Mutating a minibinder against a Dyadobacter GatB/YqeY domain-containing protein

The target is a GatB/YqeY domain-containing protein from Dyadobacter, possibly a single domain of it.

Target sequence: MKAEKLQRVDEIVTALNRKLKIDAETQQTRKLEKEIRKIAKNLINDVSKVEENKIKKELKLLDEELKRQKREMRIAAATRILTGKMPLLR

Starting binder sequence: MSDEDRRKRRKRRILRKLYIIIRKLIRRSDGDGDSYIQFFLEAVEAIAQGELFLPEELKELAKSLGIPGAVDVIDENYDEFEEVYEDS

Predicted complex (target, then binder):
């Protein structure tokens, strides 16, 4: 999990360095590189929260569907008892 | 101060301002995470190359990537975006 996030951060940093055409080492280059890494880290954290919330929503919907199916099974069983005649054989 | 150093300071400012907008997009929409990343990377490239005339071109980019609600967020932050370009 942390390793996956770090890989995504490194990919964004590499892409930003390429798109911004960062070259010779100066104080302003170092400040720009530091800002790039900070922003890449923050962006991955924000996106990861969205992905986590999407998964949580999917799990909640599955849980609600399972509860609905169980409720339907209980109603069907109760209906059989109420509409079926009690057998006297036992 | 050299022109190169001035350009690098502008790039840092642009990165910060764009990130603020993308964070608002992420918080308000049900878009795909990779779409936000791609939007940010393409917007940075276009601004760095002097090709993007914000905010209308940024809205078109967001539409092409299918980011819901992006037009509204960009409109709400229009003044902040203009400040980025006034310094260029």
């Amino acid at each position: 999990m942390k390793a996956e996030k770090l890989q995504r951060v490194d990919e964004i940093v590499t892409a930003l360095n390429r798109k911004l055409k960062i070259d010779a080492e100066t104080q302003q280059t170092r400040k720009l590189e530091k800002e790039i890494r900070k922003i890449a880290k923050n962006l991955i954290n924000d996106v990861s929260k969205v992905e986590e919330n999407k998964i949580k929503k999917e799990l909640k919907l599955l849980d609600e569907e399972l509860k609905r199916q169980k409720r339907e099974m209980r109603i069907a069983a109760a209906t059989r008892i109420l509409t079926g005649k009690m057998p006297l054989l036992r | 101060m050299s022109d190169e150093d001035r350009r690098k300071r502008r790039k840092r400012r642009i990165l910060r301002k764009l990130y603020i907008i993308i964070r608002k997009l992420i918080r308000r929409s049900d878009g795909d995470g990779d779409s936000y990343i791609q939007f940010f990377l393409e917007a940075v490239e276009a601004i760095a190359q002097g090709e993007l005339f914000l905010p209308e071109e940024l809205k078109e980019l967001a539409k092409s990537l299918g980011i819901p609600g992006a037009v509204d967020v960009i409109d709400e932050n229009y003044d902040e975006f203009e400040e980025v370009y006034e310094d260029s």

Every structure and outcome here is a computed prediction, not a measurement.

1. The binder is modified through Leu15→Met and Arg16→Asn, and its predicted affinity holds steady. Met15 trades the target's Leu20 for Glu35 and Ile36 while keeping Ile39, so a flexible hydrophobic chain seems an acceptable substitute here. Asn16 stays against target Glu35 and adds a hydrogen bond to it. The starting binder remains the best design so far.

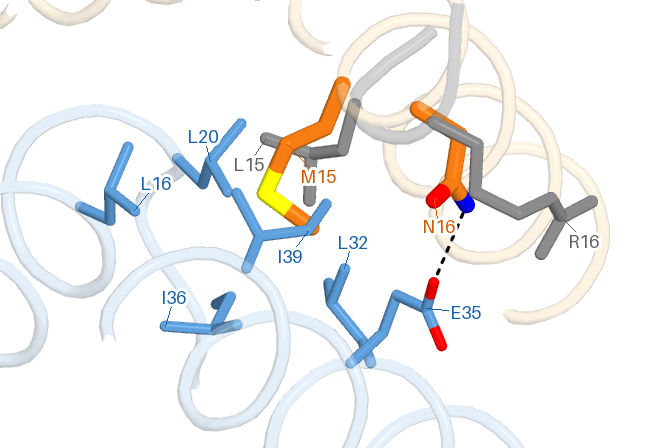
Leu15→Met and Arg16→Asn near target Leu20, Glu35, Ile36 and Ile39, with old side chains gray, new ones orange and target residues blue. Here and below, any dashes link polar atoms that lie close in one sampled model; a bond that most other predictions lack is treated as absent in the text.

2. In silico, Glu4→Arg, Arg12→Lys and Tyr19→Trp should raise affinity. Arg4 removes a negative charge near target Asp23, while Lys12 keeps only Leu32 of arginine's partners. Trp19 gives up a hydrogen bond to target Asp46 but lays a larger ring against Ile39, Asn42 and Leu43. Relieved repulsion and broader burial could both contribute, and all three mutations are carried forward.

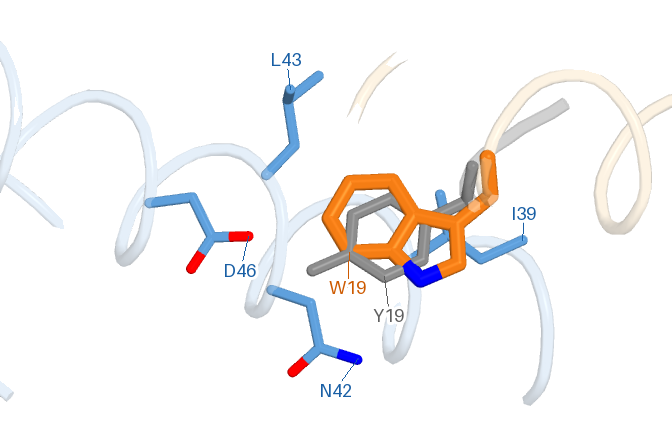
Tyr19→Trp beside target Ile39, Asn42, Leu43 and Asp46.

3. The Lys11→Gly, Leu41→Phe mutant's predicted engagement with the target fades sharply, and it cannot be placed reliably. Lys11 had rested along target Leu20 and Leu32 and hydrogen-bonded to the Leu20 backbone. Glycine can do neither and tends to destabilize helices. On the binder's second helix, phenylalanine may crowd the space Leu41 filled beside target Ala15, Leu16 and Lys19. Neither mutation is kept.

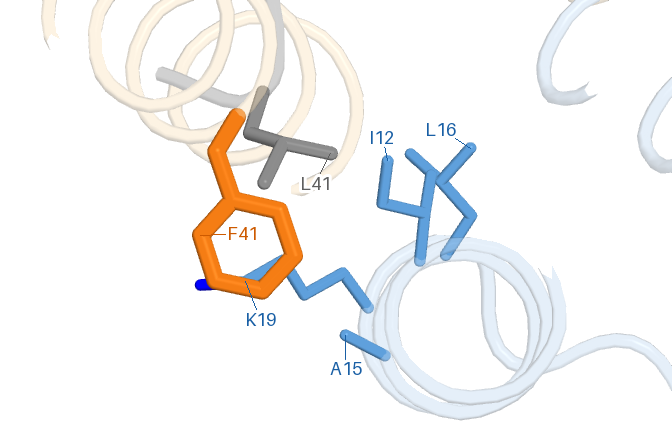
Leu41→Phe beside target Ile12, Ala15, Leu16 and Lys19.

4. In this binder, Leu15→Phe and Arg23→Asn are predicted to reduce binding greatly, leaving no dependable model of the complex. Leu15 had nestled among target Leu20, Ile36 and Ile39, where a rigid ring may fit poorly. Neutral asparagine also cannot preserve Arg23's salt bridge to target Asp46. Either change could be responsible, and both are dropped.

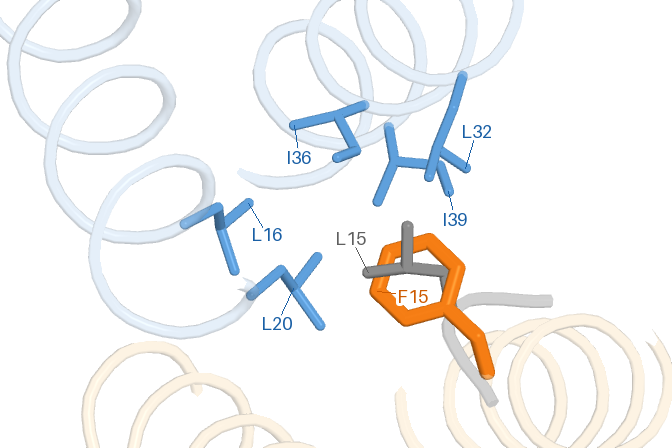
Leu15→Phe among target Leu16, Leu20, Ile36 and Ile39.

5. The mutant combining Ile37→Met, Leu41→Ala, Val44→Phe and Ala48→Val is predicted to bind far less tightly than the best design so far. Its placement is too uncertain to read contacts from. These positions line the second helix, facing target residues that include Leu16, Leu20, Leu43 and Val47. Shrinking one side chain while enlarging others plausibly spoils the fit even though all stay hydrophobic, and the set is discarded.

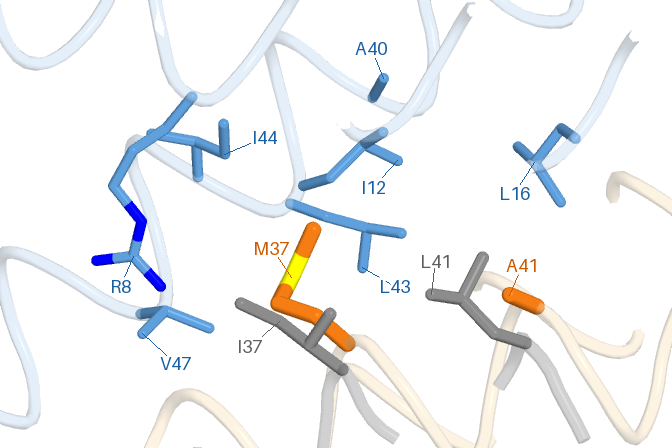
Ile37→Met and Leu41→Ala near target Ile12, Leu16, Leu43 and Val47.

6. With Lys11→Trp and Leu15→Tyr, the binder's predicted affinity falls steeply, and no credible bound arrangement emerges. The original residues sit a helical turn apart and share target Leu20. Two bulky rings there may hold the helices apart, and tryptophan cannot reproduce the flexible reach of Lys11 to the target's backbone. Both original residues stay.

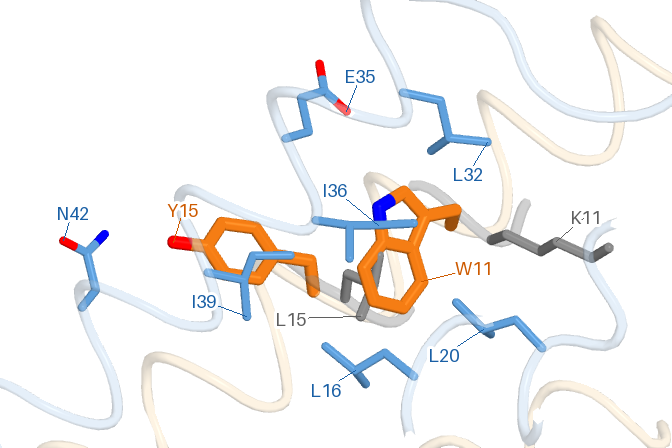
Lys11→Trp and Leu15→Tyr near target Leu20, Leu32, Ile36 and Ile39.

7. In silico, Lys12→Glu and Asp34→Gln should raise affinity. Glu12 loses contact with target Leu32 and sits near the like-charged Glu35. Gln34 surrenders a salt bridge to target Arg8 but also ends a repulsion with Glu51. That relief may help, though the contacts do not clearly explain the gain. This mutant becomes the best design so far.

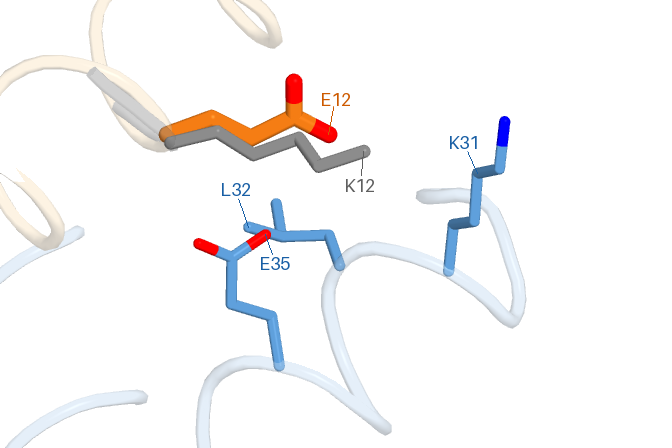
Lys12→Glu near target Lys31, Leu32 and Glu35.

8. The Lys11→Leu, Ile37→Leu mutant's predicted engagement fades greatly. Leu11 still meets target Leu20 but loses Leu32 and the backbone hydrogen bond. Leu37 keeps target Leu43 and Val47 and adds Ile44, yet binder Leu15 parts from target Ile39 and binder Trp19 from target Leu43. Modest swaps appear able to disturb the core several turns away, and these are not retained.

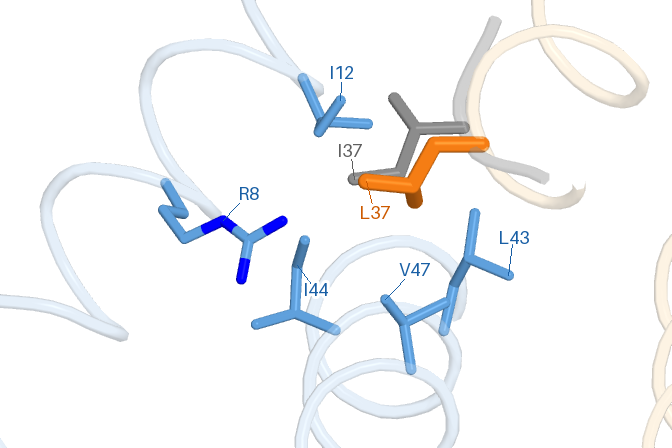
Ile37→Leu beside target Leu43, Ile44 and Val47.

9. In this binder, Lys8→Arg, Lys11→Leu, Tyr36→His and Ile37→Arg are expected to reduce binding severely. Arg8 on the binder shifts from target Leu32 toward Gln28, Leu11 only grazes target Leu20, and His36 loses tyrosine's contact with target Val50. Arg37 leaves the hydrophobic patch at target Leu43 and Val47 and brings its charge near the target's own Arg8. Lost burial and added repulsion probably combine, and the mutant is set aside.

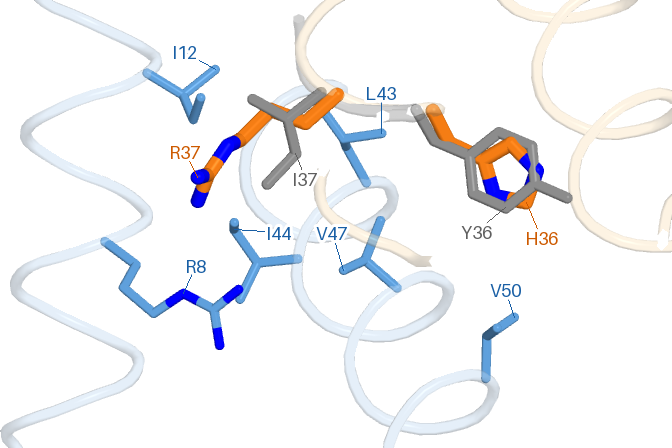
Ile37→Arg and Tyr36→His near target Arg8, Leu43, Val47 and Val50.

10. The Lys8→Glu, Glu45→Lys mutant is predicted to bind less tightly than the best design so far. Glu8 largely withdraws from target Thr29 and Leu32. Lys45 turns a salt bridge with target Lys19 into a meeting of positive charges. Binder Glu42 takes over the pairing with Lys19, apparently without making up the difference, so neither charge reversal is kept.

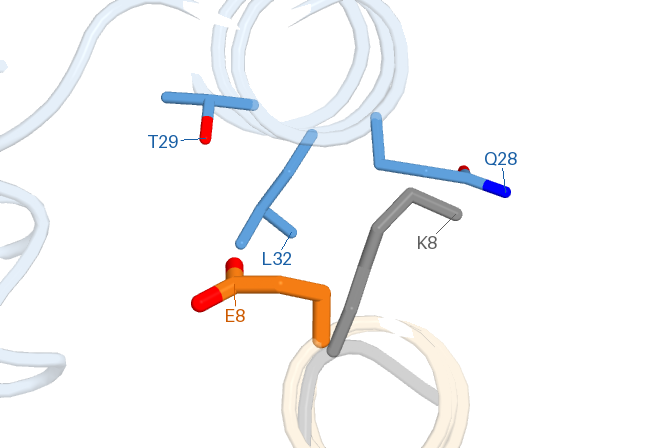
Lys8→Glu near target Gln28, Thr29 and Leu32.

11. The binder is modified through Lys11→Val, Ile26→Thr and Leu41→Ile, and its predicted affinity falls. Val11 retains only target Leu20, without the hydrogen bond, and Thr26 moves from target Asp46 to Val50. Ile41 keeps target Lys19 but loses Ala15 and Leu16. Isoleucine branches closer to the backbone than leucine, which may limit its reach despite its equal size. None is carried forward.

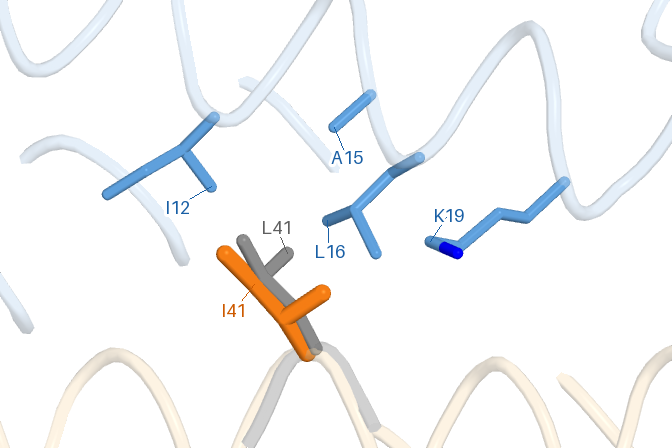
Leu41→Ile beside target Ala15, Leu16 and Lys19.

12. In silico, Lys8→Leu, Ile22→Ala and Asp32→Tyr should lower affinity substantially. Leu8 exchanges target Thr29 and Leu32 for Gln28, and Ala22 scarcely reaches target Leu43. In the binder's loop, Tyr32 finds no stable partner, and neighboring Gly31 loses its backbone hydrogen bond to target Lys54. The cost may be spread over these sites, and the best design so far stands.

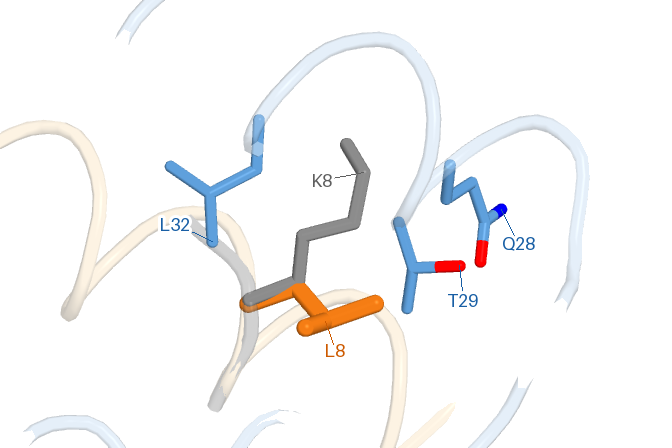
Lys8→Leu near target Gln28, Thr29 and Leu32.

13. With Arg4→Lys, Lys8→Glu, Leu15→Ala and Glu45→Ile, predicted engagement fades drastically, and the binder has no trustworthy position on the target. Arg4 had no lasting contact to lose, but Leu15 filled the space among target Leu16, Leu20, Ile36 and Ile39, where alanine would likely leave a cavity. Ile45 cannot form the salt bridge to target Lys19, and Glu8 may again pull away from target Leu32. All four are dropped.

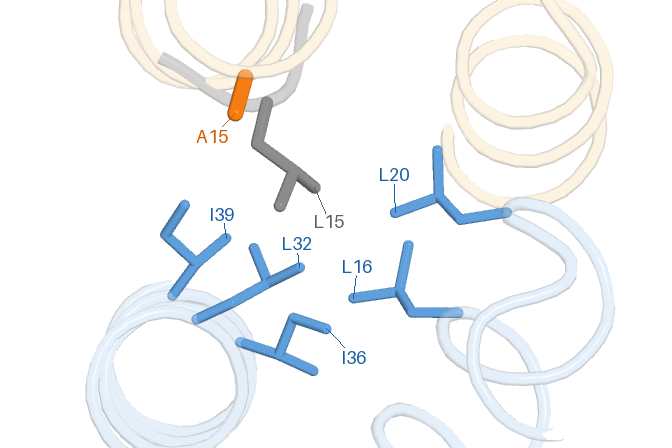
Leu15→Ala, laid onto the earlier design's pose, among target Leu16, Leu20, Ile36 and Ile39.

14. In this binder, Arg4→Asn, Val44→Leu and Ala48→Met leave predicted binding about the same. Position 4 remains clear of the target. Leu44 trades target Leu16 for Lys19 while keeping Leu20, which Met48 now also covers, and binder Gly31 loses its hydrogen bond to target Lys54. This end of the helix seems to accept larger aliphatic chains, but with no net gain they are not adopted.

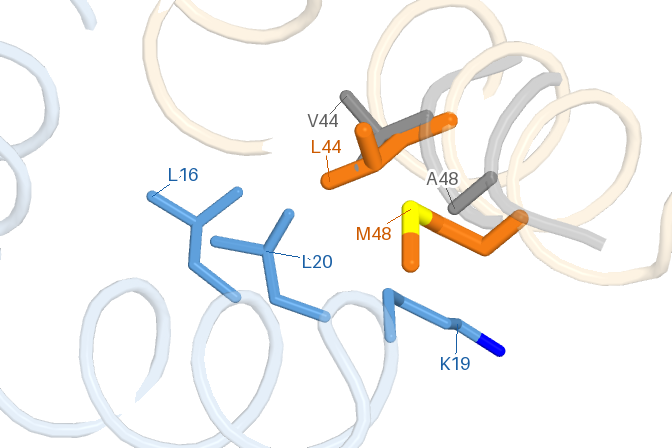
Val44→Leu and Ala48→Met beside target Leu16, Lys19 and Leu20.

15. The Arg4→His, Leu41→Thr mutant is expected to bind far less tightly than the best design so far. Neither residue at position 4 makes a lasting contact, which points to Thr41 as the likelier cause. Like isoleucine, it keeps target Lys19 but loses Ala15 and Leu16, and it also brings a polar hydroxyl to a hydrophobic site. Both mutations are discarded.

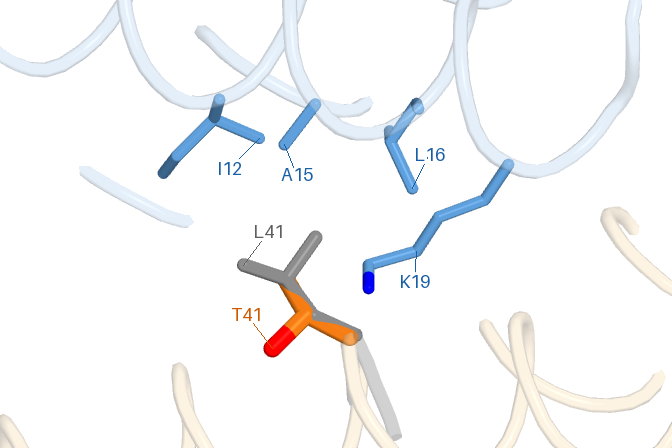
Leu41→Thr beside target Ala15, Leu16 and Lys19.

16. With Lys8→Asn, Ile22→Thr, Phe53→Ser and Tyr78→Glu, the binder's predicted affinity rises. Asn8 keeps target Leu32 but not Thr29, Thr22 only brushes target Leu43, and positions 53 and 78 have no lasting partner on the target before or after. Binder Glu12 regains target Leu32, while binder Leu15 loses target Ile39. These contacts do not account for the improvement, which may be indirect. All four mutations are carried forward.

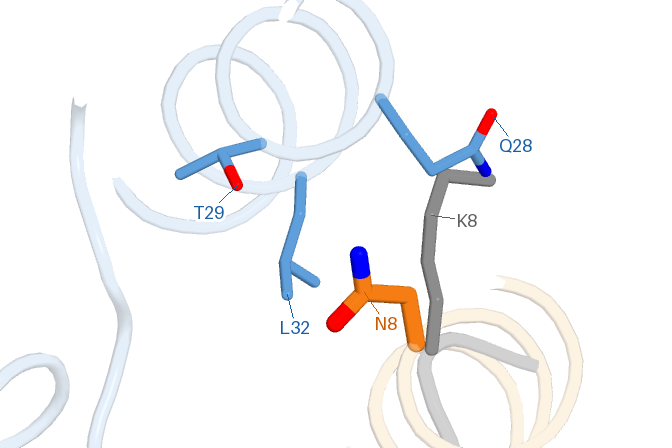
Lys8→Asn near target Gln28, Thr29 and Leu32.

17. In silico, Asp5→Ser, Asn8→Thr, Gly31→Ile and Asp32→Trp should lower affinity sharply. Ser5 stays at the fringe, and Thr8 adds target Gln28 while keeping Leu32. In the loop, Trp32 forfeits aspartate's salt bridge to target Lys54, and Ile31 may restrict a bend that glycine allows. Binder Ile37 also loses target Leu43. The loop is the more plausible source of trouble, and nothing is kept.

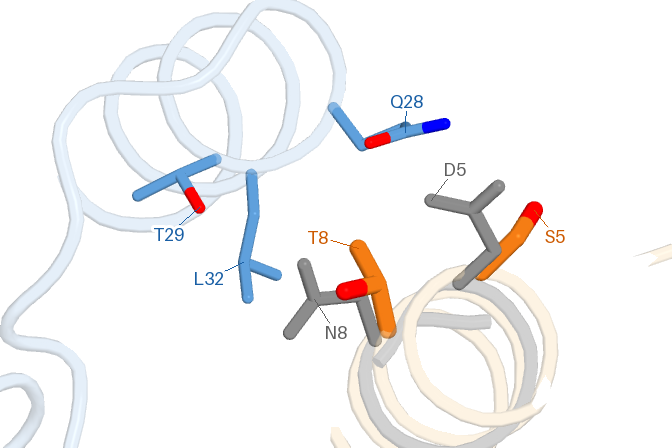
Asn8→Thr and Asp5→Ser near target Gln28, Thr29 and Leu32.

18. The Asn8→Tyr, Lys11→Tyr, Glu12→Arg, Trp19→Tyr mutant's predicted engagement remains steady. Tyr8 spreads over target Ile22, Gln28, Thr29 and Leu32 and hydrogen-bonds to the Asp23 backbone. Tyr11 keeps target Leu20 and Leu32 without lysine's hydrogen bond, and Tyr19 restores the bond to target Asp46. Arg12 reaches target Glu35 but approaches the positive Lys31. Binder Leu15 loses target Leu20 and Ile36, and binder Asp32 loses its salt bridge. Gains and losses seem to cancel, so the mutations are not adopted.

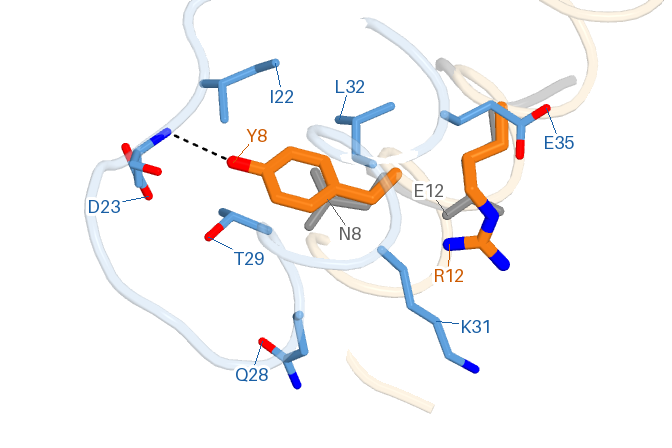
Asn8→Tyr and Glu12→Arg near target Ile22, Asp23, Gln28, Lys31, Leu32 and Glu35.

The best design overall is mutant 16, which has a confidently modelled interface and is predicted to bind far better than the starting binder. Relative to the start, it carries Glu4→Arg, Lys8→Asn, Arg12→Glu, Tyr19→Trp, Ile22→Thr, Asp34→Gln, Phe53→Ser and Tyr78→Glu.

Final binder sequence: MSDRDRRNRRKERILRKLWIITRKLIRRSDGDGQSYIQFFLEAVEAIAQGELSLPEELKELAKSLGIPGAVDVIDENEDEFEEVYEDS

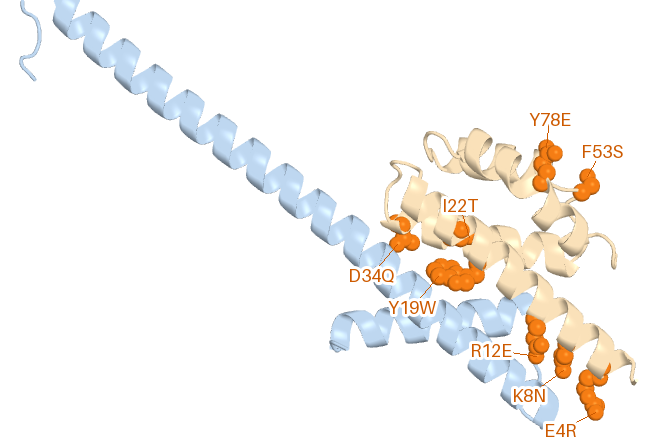
The whole final complex, with the target pale blue, the binder pale orange and side chains that differ from the start as orange spheres.

Because every mutant combines mutations, the preferences of single positions are inferences. The predictions favor two helices presenting closely fitted hydrophobic side chains to target Leu16, Leu20, Leu32, Ile36, Ile39, Leu43 and Val47. On the first helix, that means leucine or methionine at binder position 15 and tryptophan or tyrosine at 19. Lysine suits position 11, supplying both a hydrocarbon stem and a hydrogen bond to the target's backbone; only tyrosine replaces it without a net predicted loss, and then alongside other changes. On the second helix, the favored set is Ile37, Leu41 and valine or leucine at 44, together with Phe40, which is never varied.

Around this core, the predictions favor acidic residues at binder positions 45 and 32, paired with target Lys19 and Lys54, while positions 4 and 12 accept more variety. They argue against rings or alanine at 15, any tested replacement of Leu41, bulky residues in the loop at 31 and 32, and positive charges facing target Arg8 or Lys19.